# An antibody Fv against a PAC domain-containing protein

The surface this antibody covers lies on a PAC domain-containing protein from Pseudomonadota. It includes a helix that mixes lysines with polar and aliphatic side chains, a neighboring loop carrying proline, glutamate and phenylalanine, and part of a strand. All structures and outcomes here are computed, and none comes from a binding experiment.

Target sequence: MINEFISKKALIAENKRLTQKIIEIEKQNQVVLDNSPVCTKIIDLDYNLQFMSASGVKALDIDDITEFYGTPYPLEFYTKSFKNDMILSLKKCHKTNEIVIHEAPIIDLNGNTLWFHSTIVPIGNDEGELDYFLVFSTDITKFKSLD

Starting antibody: VH: QVQLQQSGAELVKPGASVKLSCKASGYTFTDYSIYWVKQRPGQGLEWIGEIYTRLDITNFNEKFKSKATLTVDKSSSTAYMQLSSLTSEDSAVYYCTRLHPEEYWGQGTLVTVSA VL: DIQMTQSPASLSVSVGETVTITCRASENIDGYLAWYQQKQGKSPQLLVYAASNLADGVPSRFSGSGSGTQYSLKINSLQSEDFGSYYCQHDGDNRLTFGGGTKLEIK

Predicted complex (target, then binder):
Amino acid sequence: MINEFISKKALIAENKRLTQKIIEIEKQNQVVLDNSPVCTKIIDLDYNLQFMSASGVKALDIDDITEFYGTPYPLEFYTKSFKNDMILSLKKCHKTNEIVIHEAPIIDLNGNTLWFHSTIVPIGNDEGELDYFLVFSTDITKFKSLD
Amino acid sequence: QVQLQQSGAELVKPGASVKLSCKASGYTFTDYSIYWVKQRPGQGLEWIGEIYTRLDITNFNEKFKSKATLTVDKSSSTAYMQLSSLTSEDSAVYYCTRLHPEEYWGQGTLVTVSA
Amino acid sequence: DIQMTQSPASLSVSVGETVTITCRASENIDGYLAWYQQKQGKSPQLLVYAASNLADGVPSRFSGSGSGTQYSLKINSLQSEDFGSYYCQHDGDNRLTFGGGTKLEIK
Repeated sequence: MINEFISKKALIAENKRLTQKIIEIEKQNQVVLDNSPVCTKIIDLDYNLQFMSASGVKALDIDDITEFYGTPYPLEFYTKSFKNDMILSLKKCHKTNEIVIHEAPIIDLNGNTLWFHSTIVPIGNDEGELDYFLVFSTDITKFKSLD
Repeated sequence: QVQLQQSGAELVKPGASVKLSCKASGYTFTDYSIYWVKQRPGQGLEWIGEIYTRLDITNFNEKFKSKATLTVDKSSSTAYMQLSSLTSEDSAVYYCTRLHPEEYWGQGTLVTVSA
Repeated sequence: DIQMTQSPASLSVSVGETVTITCRASENIDGYLAWYQQKQGKSPQLLVYAASNLADGVPSRFSGSGSGTQYSLKINSLQSEDFGSYYCQHDGDNRLTFGGGTKLEIK
């Protein structure tokens, strides 16, 4: 009786400690994502957007990115050519299970042309099966004008 | 199977308005934009505008911004284009299309503007 | 705005011949060019995207090529079902500018 009570109290305390640690780790991750110039996206196996980091939201002048979560990526307001290039790259990554890199221009919601270098990374679950894609995009517009 | 079914031919008088419909089936309507294209007899294709079906926001070719109004009804998976102040220049076949991820075109709607 | 100039405007040829249709952009479009086929009384259908990639189900007798401002669609060994109109399109921006078209007719 008393030993079981002490064990439950220890489990409750450890659960509280782990929960606080998770909160701290999540805060650190959010600070990194919010301050990174690299746009990070999570794309599921049906090619739907599950997450986009702040730099992409700002670069594309999106008011509320959460309205696009669970909807197809590339987003509907991208140019026809960018959407087609990106979906082909996602399908290649899906088929080969290898990193795919591409560069393409996009048009933001204000009509400005931006060039992005994108890296598509296949991510496996604990069983080694493909689970989702990470897409890292960097604005390279300045460097395209030098070429 | 994805299908865009357009409304039937229209015979209208100058100065009137007409509203064309484009019913989508075989996919989630709010996932992809609908584009509208004009083709006058014996002439090429001309982009009119695009409606973002989820956002209900339009992007127009400036030439058509005062001529066309694009709307959607999400509950019926139907896109609409209203053409106003019709003239003989508006006599054409009008297509609706979904251009991504695969291209699907409606069958076209003939609009004839005749006195 | 980018202008797309197609040539020839019409072409009269026989089944079995090889044809080439050209499309010139007013400025560099970086290979963002599509080709469409439109048979009489039908809606346009995509043949080629990104200058040289065949759309799914398009016969291998069609091929696209070009870069910069000059692009071509080639049809080898023309079949009776290939007669109709052909359009190029710049799709690298939100304008979707079409060329004026090429009507391919039986000689």

Numbering runs sequentially along each chain and follows no antibody scheme. At the start, CDR-H1 and CDR-H2 cover the target from Phe68 to Phe77, while CDR-H3 and the light chain meet the helix. There, target Lys80 sits among heavy Leu99 and Glu103 and light Gln89, Asp91 and Leu96. Each mutant is built on the running best and compared with it.

## Along the target helix

The binder with heavy His100Thr + light Leu33Val is predicted to outbind the starting design. In CDR-H3, His100 lies against target Lys83 and Ile87 and hydrogen-bonds to Asn84. The smaller threonine keeps only the Lys83 contact, but heavy Tyr35 now hydrogen-bonds to that lysine, heavy Glu50 forms a salt bridge with it, and heavy Pro101 meets target Ile87. Removing the ring may let these neighbors settle closer. Light position 33 has no lasting contact as either residue, though an indirect contribution is possible. Both substitutions carry forward.

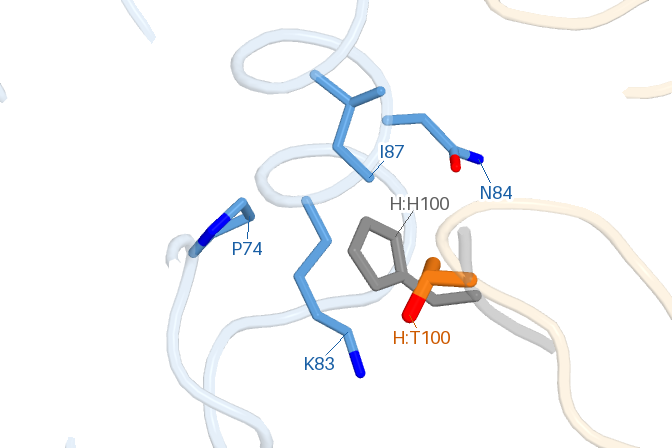
Heavy His100Thr beside target Lys83, Asn84 and Ile87, with the old side chain gray, the new one orange and the target residues blue. These views use one predicted model apiece and draw its polar contacts as dashes; a bond that most other predictions lack is treated as absent in the text.

Heavy Tyr35Gln + light Tyr32Val, in CDR-H1 and CDR-L1, strongly disfavors predicted binding. Glutamine fails to keep the tyrosine's hydrogen bond to target Lys83, probably for lack of reach. Valine only grazes target Ser81, where the light-chain ring covers both Ser81 and Pro105. The heavy Glu50 and Pro101 contacts also go, as does the main-chain pairing of light Asp91 with target Ser81. Either substitution could be responsible, and neither is kept.

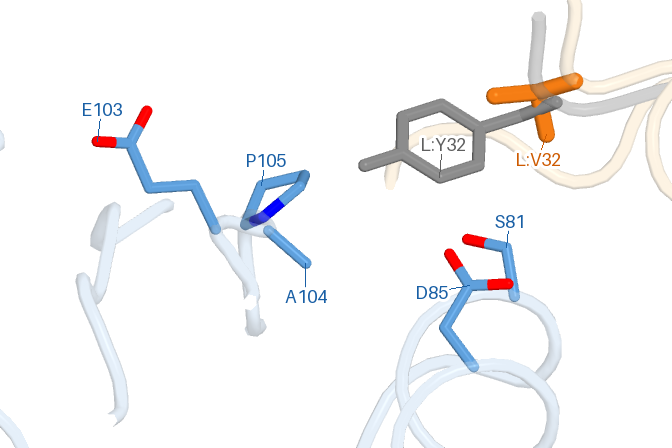
Light Tyr32Val near target Ser81, Asp85 and Pro105.

## The two flanks of the helix

Heavy Arg54Ala against the running best is predicted to be much weaker. This CDR-H2 arginine rests on target Phe68 and Thr71 while its backbone hydrogen-bonds to target Glu76. Alanine keeps the backbone bond and loses the packing. Arginine makes no salt bridge here, so its value seems to lie in the surface its long side chain covers.

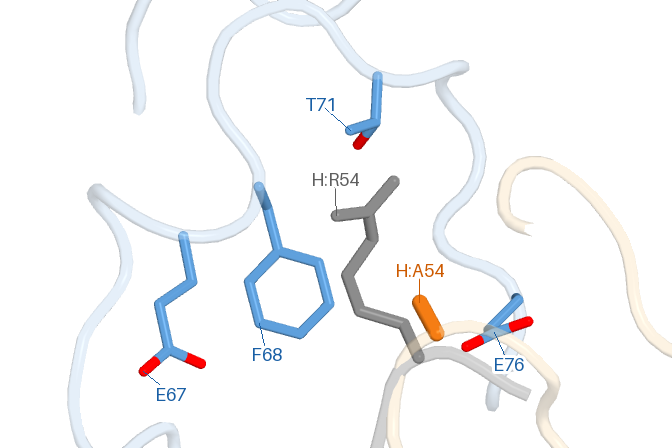
Heavy Arg54Ala with target Phe68, Thr71 and Glu76.

The computed affinity of the light Tyr32Asn mutant comes out about even with the running best. Asparagine still sits against target Ser81 but gives up Pro105, and the salt bridge from heavy Glu50 to target Lys83 disappears. The aromatic ring therefore looks dispensable, at least when a compact polar residue maintains the Ser81 contact. With nothing gained, tyrosine stays.

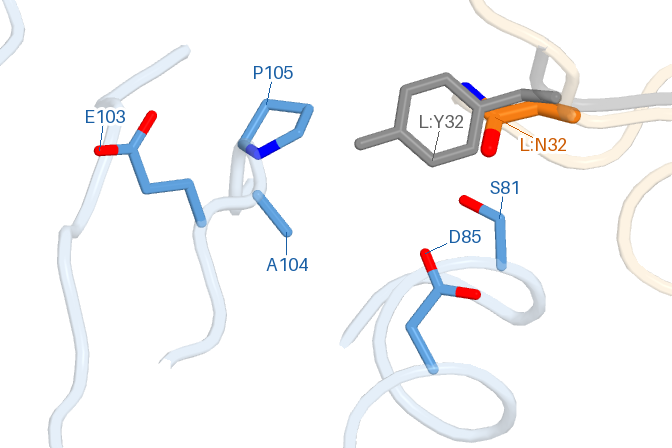
Light Tyr32Asn near target Ser81, Asp85 and Pro105.

Heavy Asp31Met + light Leu96Gln likely disfavors complex formation, and by a wide margin. In the running best, Asp31 of CDR-H1 touches target Pro72, and Leu96 of CDR-L3 lies along target Lys80. The mutant cannot be placed reliably on the target, so its contacts are unknown. A polar amide might be a poor neighbor for the lysine's hydrocarbon stem, but losing the aspartate could matter as much.

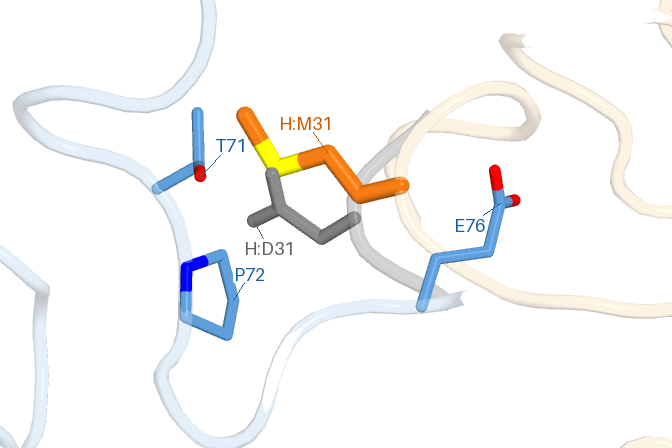
Heavy Asp31Met with target Thr71, Pro72 and Glu76.

The binder with heavy Asp31Ile + light Tyr32Leu is expected to fall far short of the running best. Branched hydrophobic side chains replace the aspartate at target Pro72 and the tyrosine at target Ser81 and Pro105. Again no trustworthy arrangement of the complex emerges, so contacts cannot explain the loss or divide it between the substitutions. Like the previous pair, this one is dropped.

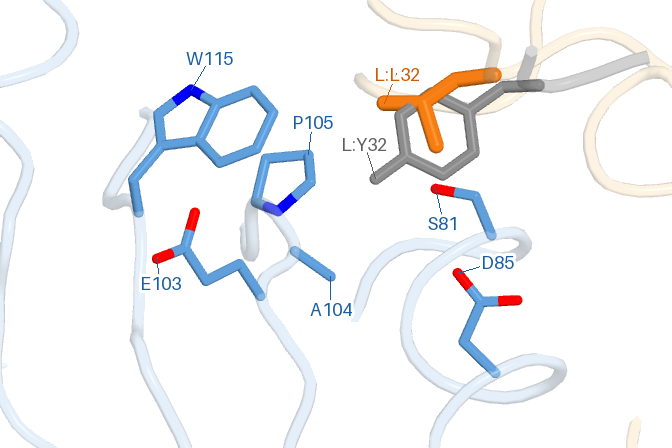
Light Tyr32Leu with target Ser81, Pro105 and Trp115.

## CDR-L3 and the heavy-chain rim

Light Arg95Lys, within CDR-L3, is predicted to favor binding and joins the running best. The positive charge is conserved, and neither side chain holds a steady contact with the target. Elsewhere, heavy Tyr35 and Glu50 let go of target Lys83, and heavy Pro101 leaves target Ile87. The contacts do not explain the gain, though they suggest those three interactions are not essential.

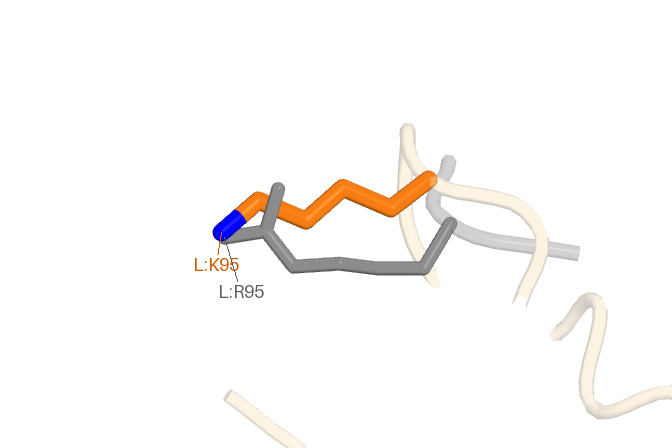
Light Arg95Lys, with no target residue near enough to be drawn.

Compared with the running best, heavy Asp31Ser + heavy Glu102Met is modelled as much weaker. Serine preserves the contact with target Pro72. In CDR-H3, Glu102 just brushes target Lys91, whereas methionine finds no stable partner, and heavy Leu55 also loses target Phe77. Removing two negative charges from a binder facing a lysine-rich helix may cost longer-range attraction, but the two effects cannot be separated.

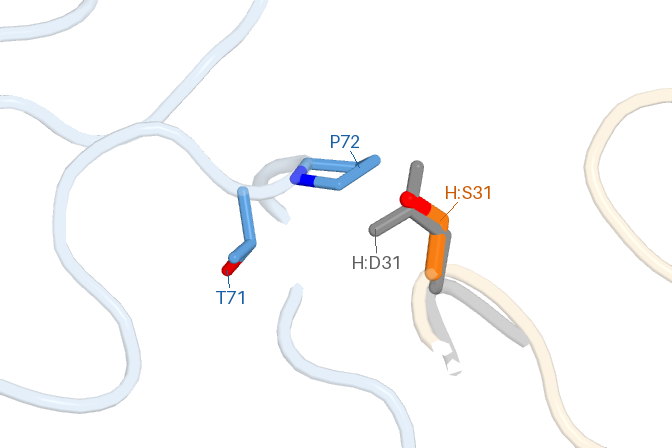
Heavy Asp31Ser beside target Thr71 and Pro72.

## Around target Glu76 and the nearby lysines

The predicted affinity of heavy Thr53Pro + heavy Leu99Asn comes out behind the running best. Thr53 in CDR-H2 holds target Glu76 through both backbone and side chain. Proline has neither an amide hydrogen nor a hydroxyl, and loses both bonds. Heavy Tyr52 and Arg54 shed contacts too, although heavy Ser33 picks up the glutamate. In CDR-H3, Asn99 still touches target Lys80 but offers a more polar surface than leucine. The disturbed CDR-H2 is a plausible cause, though it is not isolated here.

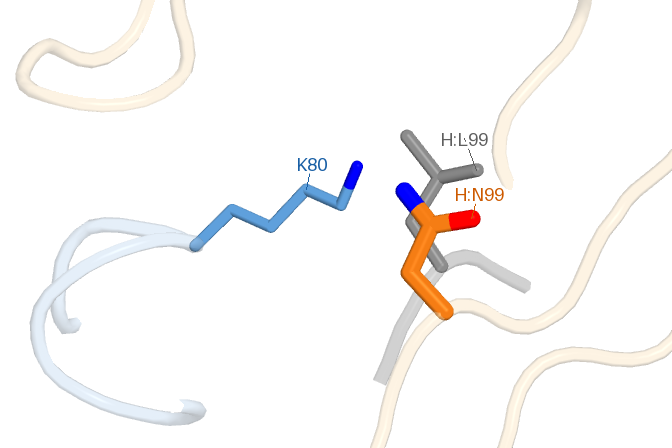
Heavy Leu99Asn next to target Lys80.

Heavy Tyr52Gln likely disfavors complex formation. Glutamine contacts target Glu76 and Phe77 just as the CDR-H2 tyrosine does, but heavy Leu55 loses its backbone bond to the former and its packing against the latter. A new backbone bond from heavy Ser33 to the glutamate apparently does not compensate. The rigid ring may support the loop in a way that a flexible amide cannot.

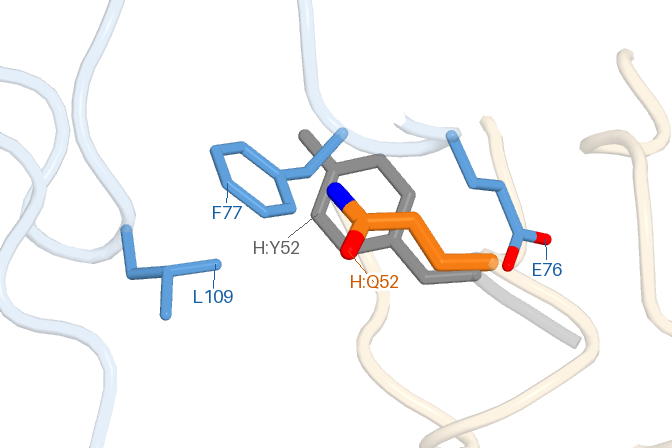
Heavy Tyr52Gln with target Glu76, Phe77 and Leu109.

The binder with heavy Thr100Asp + light Tyr49Phe is predicted to underperform the running best. Aspartate turns the threonine's hydrogen bond with target Lys83 into a salt bridge. Phenylalanine, at a framework position, keeps target Leu88 and adds Asn84. These contacts look favorable and do not account for the result. The cost of stripping water from a carboxylate, or the missing tyrosine hydroxyl, could outweigh them.

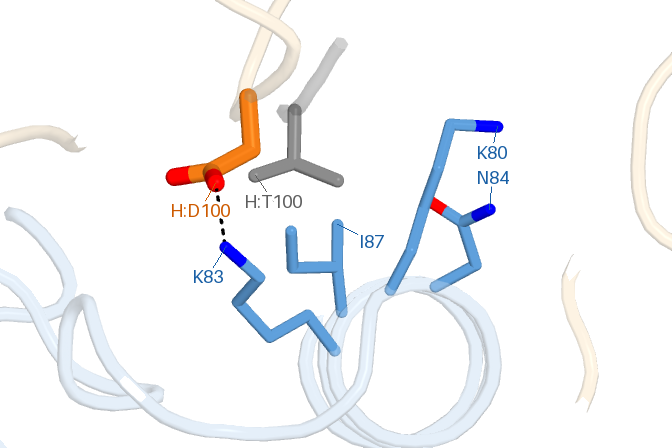
Heavy Thr100Asp among target Lys80, Lys83, Asn84 and Ile87.

Heavy Ser33Lys, within CDR-H1, disfavors binding in the prediction. Serine only skims target Glu76 and Lys83, while lysine lies against Glu76 and hydrogen-bonds to the target backbone there and at Tyr78. In exchange, heavy Arg54 loses target Thr71, heavy Leu55 loses its bond to the glutamate, and light Asp91 trades its salt bridge with target Lys80 for hydrogen bonds. The longer side chain seems to make its contacts at the expense of better ones, and serine stays.

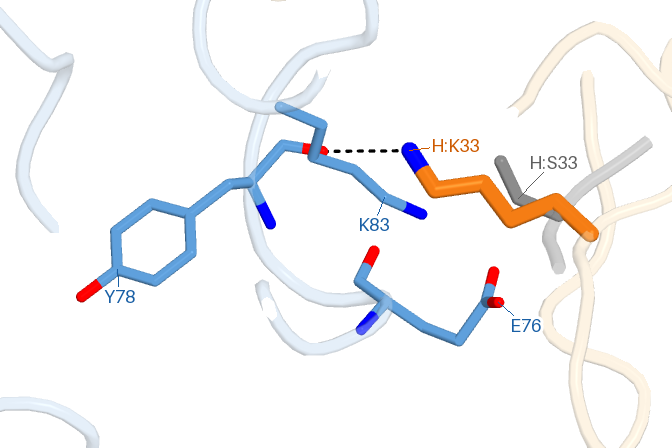
Heavy Ser33Lys with target Glu76, Tyr78 and Lys83.

## The light-chain edge and the center of the interface

Light Ser52Asp against the running best is computed to be roughly equivalent. This CDR-L2 position has no persistent target contact as serine or aspartate, so the added charge presumably has little to act on. The substitution is not kept.

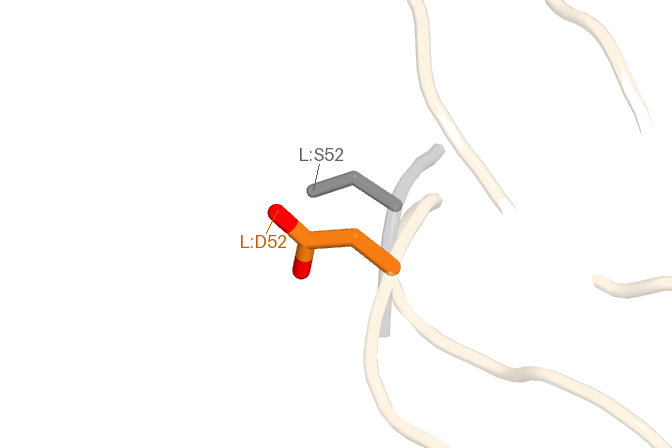
Light Ser52Asp, with no target residue within drawing range.

The modelled affinity of heavy Ser33Phe + light Tyr32His comes out far behind the running best. Phenylalanine presses against target Glu76, while heavy Thr53 loses both bonds to that glutamate and heavy Arg54 leaves target Thr71. Histidine adds a hydrogen bond to target Ser81 but no longer covers Pro105. As with lysine, bulk at heavy position 33 appears to unseat CDR-H2, although the histidine may share the blame.

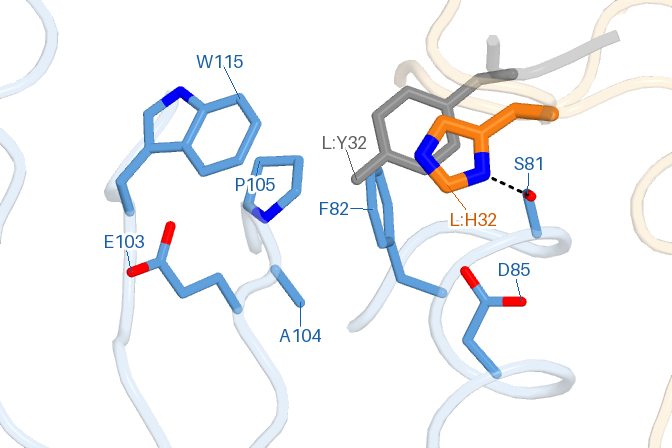
Light Tyr32His near target Ser81, Asp85 and Pro105.

Heavy Leu99Met likely favors complex formation, and it carries forward. Both residues lie against target Lys80 from CDR-H3, and no contact is gained or lost elsewhere. The explanation may be a subtle one of fit, since unbranched, flexible methionine could follow the lysine's stem more closely while keeping its surroundings nonpolar.

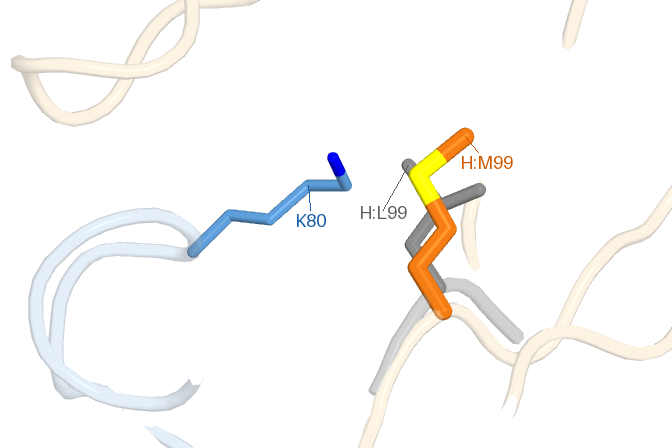
Heavy Leu99Met next to target Lys80.

The binder with heavy Thr53Asn + light Asp30Met is expected to bind less well than the running best. In CDR-L1, methionine settles against target Trp115, which aspartate hardly reaches. Asparagine, however, loses both of the threonine's bonds to target Glu76, and heavy Tyr52 and Arg54 come off target Phe77 and Phe68 as CDR-H1 takes up the glutamate. The mutant containing proline at this position shows similar losses, which suggests that threonine helps seat CDR-H2. The methionine's own effect remains unknown.

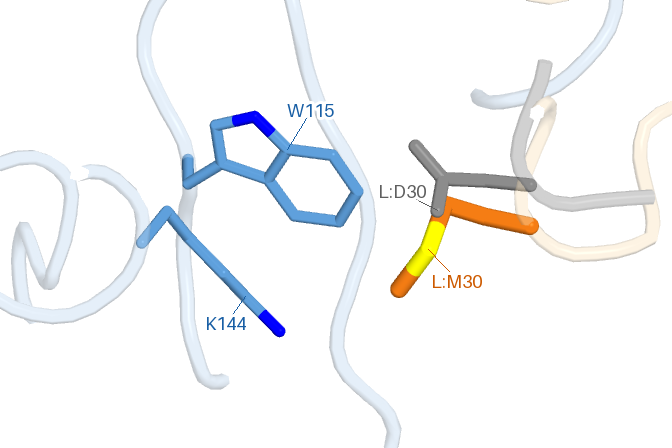
Light Asp30Met with target Trp115 and Lys144.

Light Ser52Asp, now in the design carrying heavy Met99, has an essentially neutral influence on predicted binding. Neither residue engages the target from this spot in CDR-L2, and serine is retained.

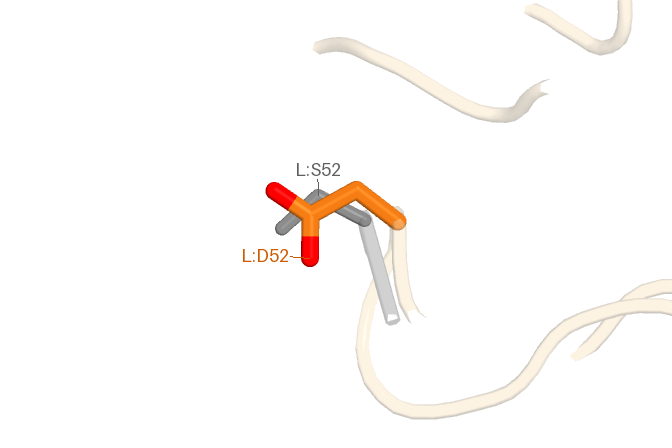
Light Ser52Asp, with no target residue close enough to show.

## The interface as a whole

The overall best design carries heavy Leu99Met + heavy His100Thr + light Leu33Val + light Arg95Lys. It is predicted to bind far better than the start, and its interface is modelled with confidence.

Final sequence: VH: QVQLQQSGAELVKPGASVKLSCKASGYTFTDYSIYWVKQRPGQGLEWIGEIYTRLDITNFNEKFKSKATLTVDKSSSTAYMQLSSLTSEDSAVYYCTRMTPEEYWGQGTLVTVSA VL: DIQMTQSPASLSVSVGETVTITCRASENIDGYVAWYQQKQGKSPQLLVYAASNLADGVPSRFSGSGSGTQYSLKINSLQSEDFGSYYCQHDGDNKLTFGGGTKLEIK

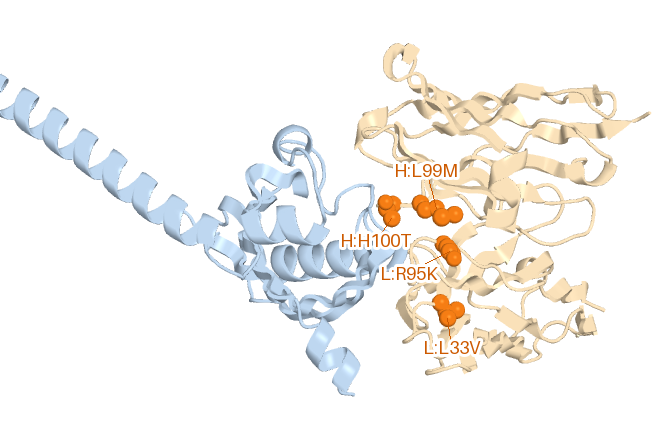
The whole final complex, with the target pale blue, the binder pale orange and the side chains that differ from the start as orange spheres.

On the helix, the predictions favor surrounding target Lys80 with partners for both its charge and its stem. Heavy Glu103 and light Asp91 supply salt bridges, light Gln89 a hydrogen bond, and heavy Met99 a flexible nonpolar surface. Beside target Lys83, the favored design has a small, neutral threonine at heavy position 100, though that position is only ever changed in pairs. Light Tyr49 covers target Leu88, and light Tyr32 covers target Ser81, where asparagine does about as well.

On the target loop, the predictions favor an intact CDR-H2: an aromatic heavy Tyr52 at target Phe77, heavy Thr53 bonded to target Glu76, a long heavy Arg54 across target Phe68 and Thr71, and a hydrophobic heavy Leu55 among target Phe68, Phe77 and Leu109. They also favor keeping heavy position 33 small. Every mutant that replaces heavy Asp31 fares much worse, always with a second substitution, so keeping it is the cautious choice. Above all, the predictions argue against trimming the CDR-H2 packing, or adding a local contact that displaces the existing ones around target Glu76 and Lys80.